Target sequence (a bacterial plasmid maintenance system killer protein): MIVSFRHKGLAKLFASGSSPKVAPALHNRCLRILDALDAASAPGGMNFPGFDFHALNGFNPTRYTVHVNGPWCITFEFEGENAARVDLEQYH

Starting nanobody (VHH): QLQLVESGGGLVQAGGSMRLSCAASGSSIFNIWGWHRQAPGKQRELVAAIVAEFTLYDDSVKGRFTISRDNTKNTVYLQMNSLKVEDTAVYYCARRRSALRSNGYWGQGTQVTVSS

Modelled complex:
Amino acid sequence: MIVSFRHKGLAKLFASGSSPKVAPALHNRCLRILDALDAASAPGGMNFPGFDFHALNGFNPTRYTVHVNGPWCITFEFEGENAARVDLEQYH
Amino acid sequence: QLQLVESGGGLVQAGGSMRLSCAASGSSIFNIWGWHRQAPGKQRELVAAIVAEFTLYDDSVKGRFTISRDNTKNTVYLQMNSLKVEDTAVYYCARRRSALRSNGYWGQGTQVTVSS
């Protein structure tokens, strides 16, 4: 279950299906990733084909990433069985 | 299972205030508290939500409505100020999963009528 977000636009997208703070082209993919994340009970539950799921180096607690589109990723941590501090980030 | 009971609805004059309450009995894996409303002839719409630590509002109610919760009472509130005739609707409390999923727990609804 997702218990916290860093990105309010993702929280709105998760709750309502749209967000003015997230580009419309990203809405469907982000919502699918967030729905899968809410259903996951461990980080490994996000290891789907095409997600490019992996851990990020240098974070304590560990942060994970899945690919959205172009430079965009959804990043998160796990607190027990719960996903936390979910964010929408550009990598580079 | 989770049961939701709304209270606090009724008749109020335009410009007035009203507070809705929704008490939950039981626990849930559903992480979205929401208030929805349905006016006659319209689809049900999200009015306000608590998602994790964030509160979210429809643009039509921003600055007038406030959602809050009391975890010790397992209760969510909707404070409605500066009420308008267009706020007239049945208001539903809900516990929901993501917007992709239709399943959730809904209260019976409470009528709010705003007269001019």

The site spanned the target's N-terminal segment (M1 to F5), the following helix (K8 to S16), and a second helix carrying L31, R32, D35 and D38. The nanobody's CDR2 lay along the N-terminal segment and first helix, CDR3 reached across to the second helix, and all three CDRs touched target F14. Numbering is sequential along each chain, and residues below belong to the binder unless assigned to the target. All structures were modeled, so every effect on binding is a prediction, not a measurement. Each trial was built on and compared with the reference, the best design up to that point.

In trial 1, the binder bearing V51D was predicted to engage the target far less tightly than the starting design. V51, in CDR2, had rested on a hydrophobic patch formed by target F5, A11 and F14. The variant could not be placed reliably, probably because burying a carboxylate there costs hydration and offers no polar partner.

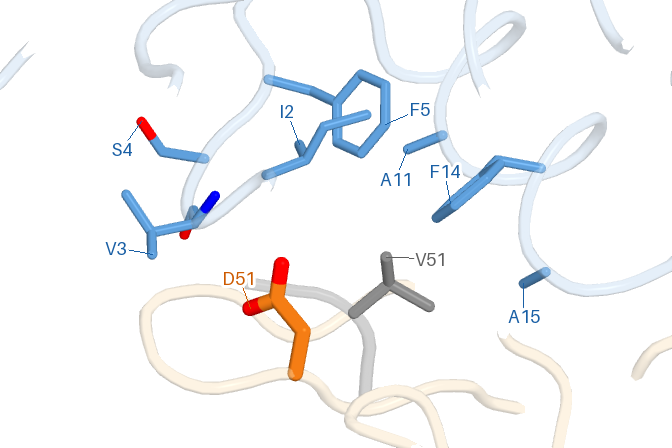
V51D beside target F5, A11 and F14, with the old side chain gray, the new one orange and target residues blue. The close-ups each come from a single predicted structure, whose polar contacts are dashed; the text counts only contacts that most of the models share.

In trial 2, the A52I variant's computed affinity declined. The small alanine had fitted against target V3 and F5, whereas isoleucine left the binding mode uncertain. The larger side chain may have crowded the target's N-terminal segment.

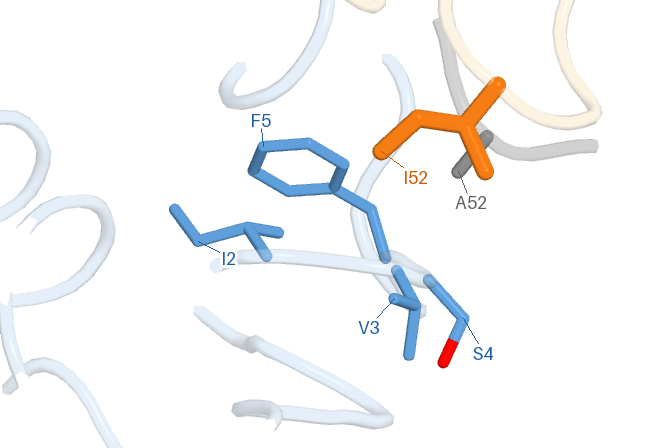
A52I beside target I2, V3, S4 and F5.

After E53I in trial 3, predicted affinity was much lower. E53 had leaned on target S4, and no convincing complex emerged with isoleucine. That modest contact does not explain so large a loss.

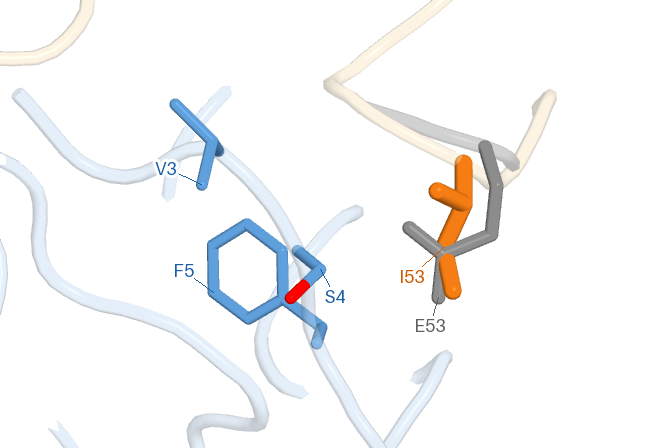
E53I, overlaid on the reference pose, near target V3, S4 and F5.

With A52G, F54N and R97K in trial 4, the modeled binder held the target about as tightly as the reference. G52 only grazed target I2 and V3. N54 gave up the ring's contacts with target R6, K8 and A11, but stayed against target F5 and hydrogen-bonded to its backbone. K97 lost the arginine's salt bridge to target D38, while E53 gained a backbone hydrogen bond with target V3. Gains and losses may have canceled, and the mutations were not kept.

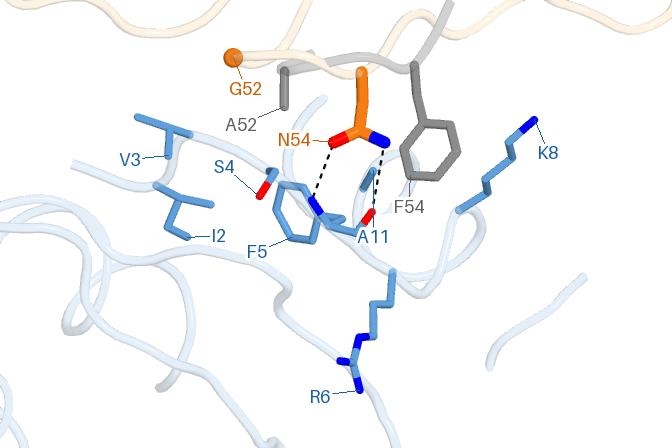
F54N and A52G beside target V3, F5, R6, K8 and A11.

In trial 5, the computed affinity of the I29L, S98P and R101L variant fell sharply. I29 had only brushed target M1, but S98 and R101 in CDR3 had gripped target D35 through a hydrogen bond and a salt bridge. Neither new side chain can do that, a plausible reason why no dependable pose appeared, though the mutations were not tested separately.

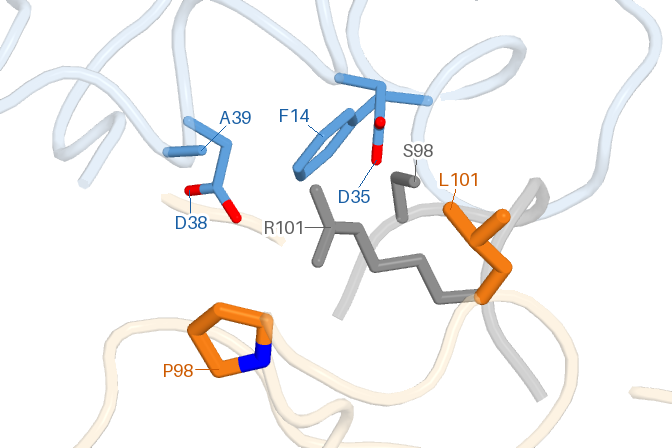
R101L and S98P, overlaid on the reference pose, near target F14, D35 and D38.

After N31I, R96K and S98K in trial 6, expected affinity was far lower, and the binder's placement was unresolved. N31, in CDR1, had hydrogen-bonded to target D38 and the backbone of target I2, while R96 had scarcely reached target A15. Losing the polar contacts of N31, of S98 or of both could account for the drop.

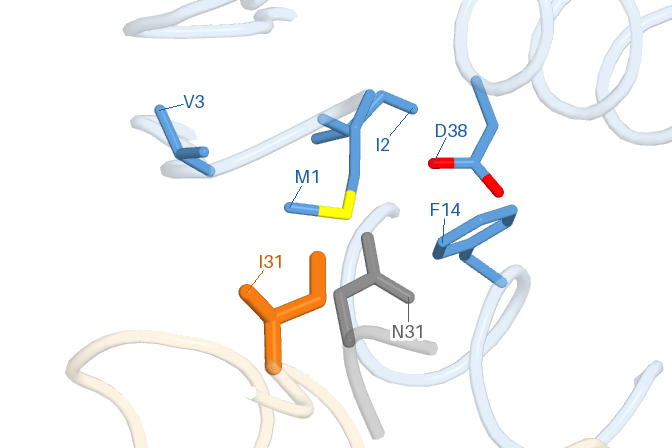
N31I among target M1, I2, F14 and D38.

In trial 7, the binder bearing R101P was predicted to bind less tightly than the reference. It had no well-defined pose. Proline cannot replace the arginine's salt bridge to target D35, and it may also have strained CDR3.

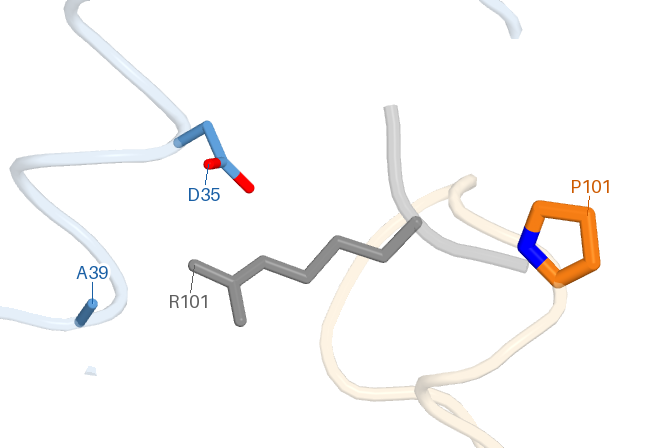
R101P, overlaid on the reference pose, near target D35 and A39.

In trial 8, the L100R variant's modeled affinity declined. Leucine had lain across target L31, R32 and D35, and the variant found no clear position. A positive charge may be unwelcome beside the target's nonpolar L31 and like-charged R32.

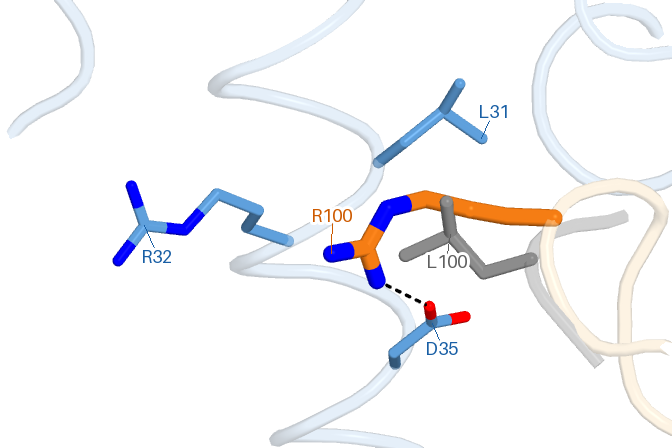
L100R facing target L31, R32 and D35.

After F54D in trial 9, predicted affinity was higher. The phenyl ring had touched target F5, R6, K8 and A11. Aspartate kept only the contact with target K8 but added a salt bridge to it, suggesting that charge pairing was worth more here than broad packing. This variant became the reference.

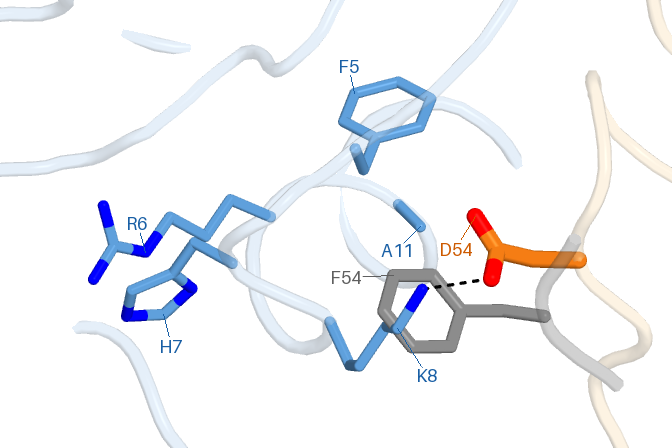
F54D beside target F5, R6, K8 and A11.

In trial 10, the binder carrying N31F was expected to engage the target much less tightly. Its pose was uncertain. A phenyl ring cannot reproduce the asparagine's hydrogen bonds to target I2 and D38, and may have been too large for the space.

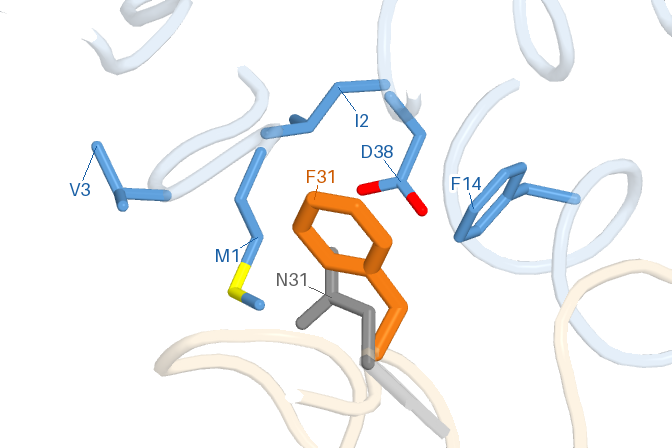
N31F, overlaid on the reference pose, among target M1, I2, F14 and D38.

In trial 11, the L56V variant's computed affinity improved. Valine touched target A11 and K12 just as leucine had, but its neighbors gained contacts: V51 packed against target F5, D54 hydrogen-bonded to that residue's backbone, and the Y57 backbone bonded to target K12. The shorter side chain may have let CDR2 settle closer. L56V joined F54D in the reference.

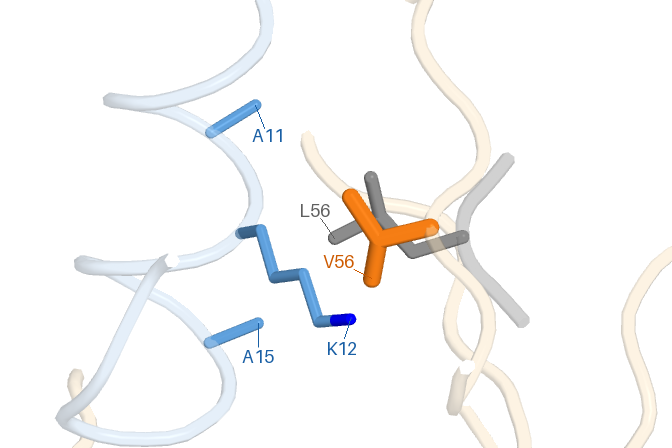
L56V against target A11, K12 and A15.

After V51L, A52V and L100W in trial 12, predicted affinity was about the same. W100 covered the same target residues as leucine, V52 still touched target V3, and L51 kept target F5 but lost target F14. Elsewhere, D58 gained a salt bridge to target K12, while N31 lost its hydrogen bonds and E53 came near the like-charged target E79. These shifts may have offset one another, and the reference stood.

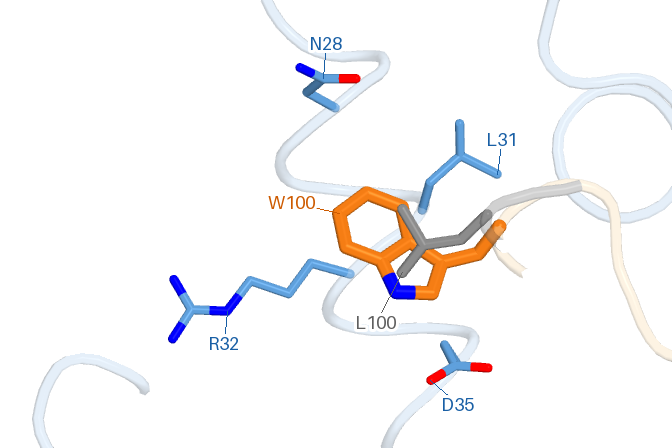
W100 and the leucine it replaced in L100W, beside target L31, R32 and D35.

With A52T, Y57I and R97K in trial 13, the modeled binder held the target far less tightly. T52 added a hydrogen bond to the backbone of target I2, and K97 formed a salt bridge with target D38, which R97 had only skimmed in this reference. However, I57 lost the backbone bond to target K12, and packing was lost between D54 and target K8 and between A99 and target L31. This mixed picture does not explain the size of the drop.

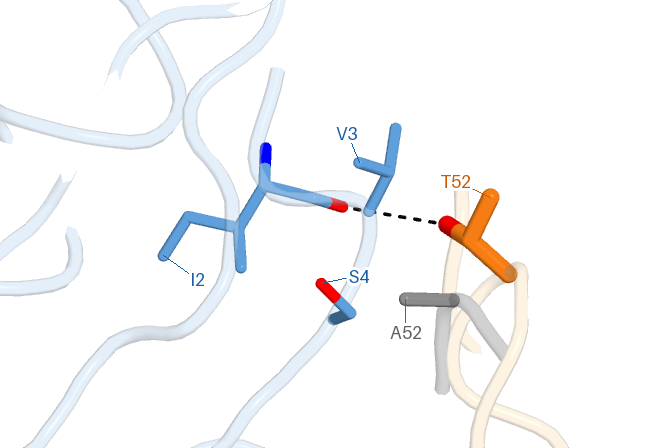
A52T beside target I2, V3 and S4.

In trial 14, the computed affinity of the N31K, E53Y and D54N variant declined steeply, with no trustworthy pose. The mutations replaced the hydrogen-bonding N31, altered a residue whose backbone paired with target V3, and removed the charge facing target K8. Any of these could have contributed.

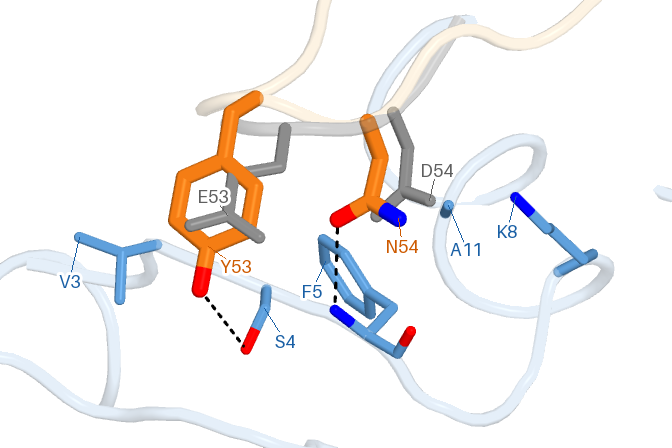
D54N and E53Y near target V3, S4, F5 and K8.

After S98W in trial 15, expected affinity was much lower. Serine had sat against target F14 and D35, hydrogen-bonding to the latter. The variant could not be positioned with confidence, probably because the indole was too bulky for that spot.

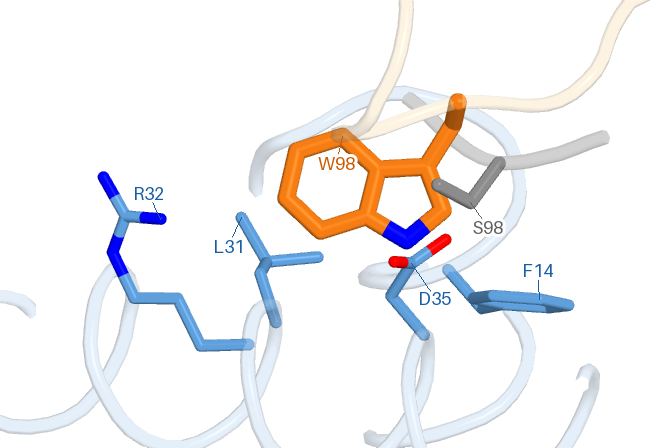
S98W among target F14, L31, R32 and D35.

In trial 16, the binder bearing I29N, A52G and Y57D was predicted to engage the target more tightly than the reference. N29 brushed target M1 as isoleucine had, G52 made lighter contact with target V3, and D57 kept the backbone bond to target K12. An acid near that lysine or a more flexible CDR2 might have helped, but the contacts give no clear explanation and no single mutation can be credited. All three were kept.

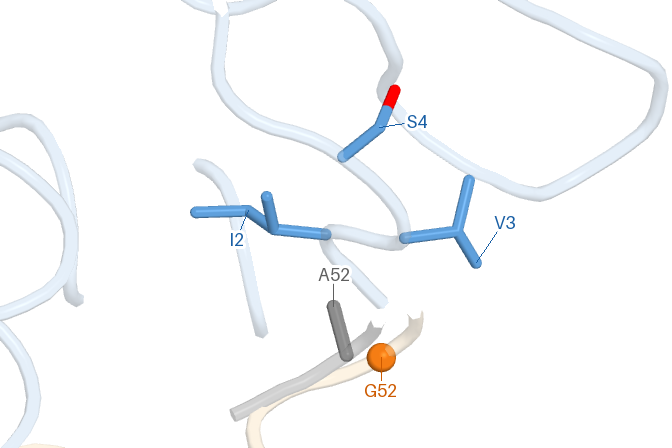
A52G beside target I2, V3 and S4.

The best design overall carried I29N, A52G, F54D, L56V and Y57D. Its interface was modeled with confidence, and its predicted binding was far better than that of the start.

Final sequence: QLQLVESGGGLVQAGGSMRLSCAASGSSNFNIWGWHRQAPGKQRELVAAIVGEDTVDDDSVKGRFTISRDNTKNTVYLQMNSLKVEDTAVYYCARRRSALRSNGYWGQGTQVTVSS

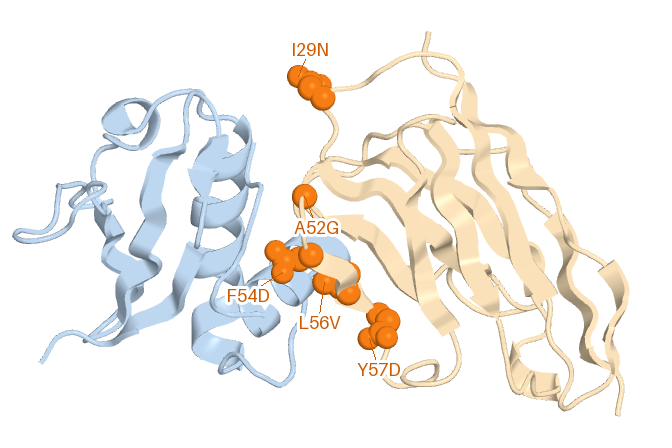
The final complex, with the target pale blue, the binder pale orange and side chains that differ from the start as orange spheres.

Overall, the predictions favored a hydrophobic center with matched polar contacts on either side. In the center, I32 and V51 covered target F5, F14 and A15, with a compact valine at 56 against target A11 and K12. Along the target's N-terminal segment and first helix, the preferred CDR2 had a small residue at 52, E53 pairing its backbone with target V3, and an acid at 54 facing target K8, while the D57 backbone and framework D59 engaged target K12. At the second helix, the models favored asparagine at 31 for target D38, a small hydrogen-bonding serine at 98 and arginine at 101 for target D35, and a hydrophobic residue at 100, where tryptophan was tolerated alongside other mutations. They argued against an acid at 51, isoleucine at 52 or 53, bulky aromatics at 31 or 98, arginine at 100 and proline at 101.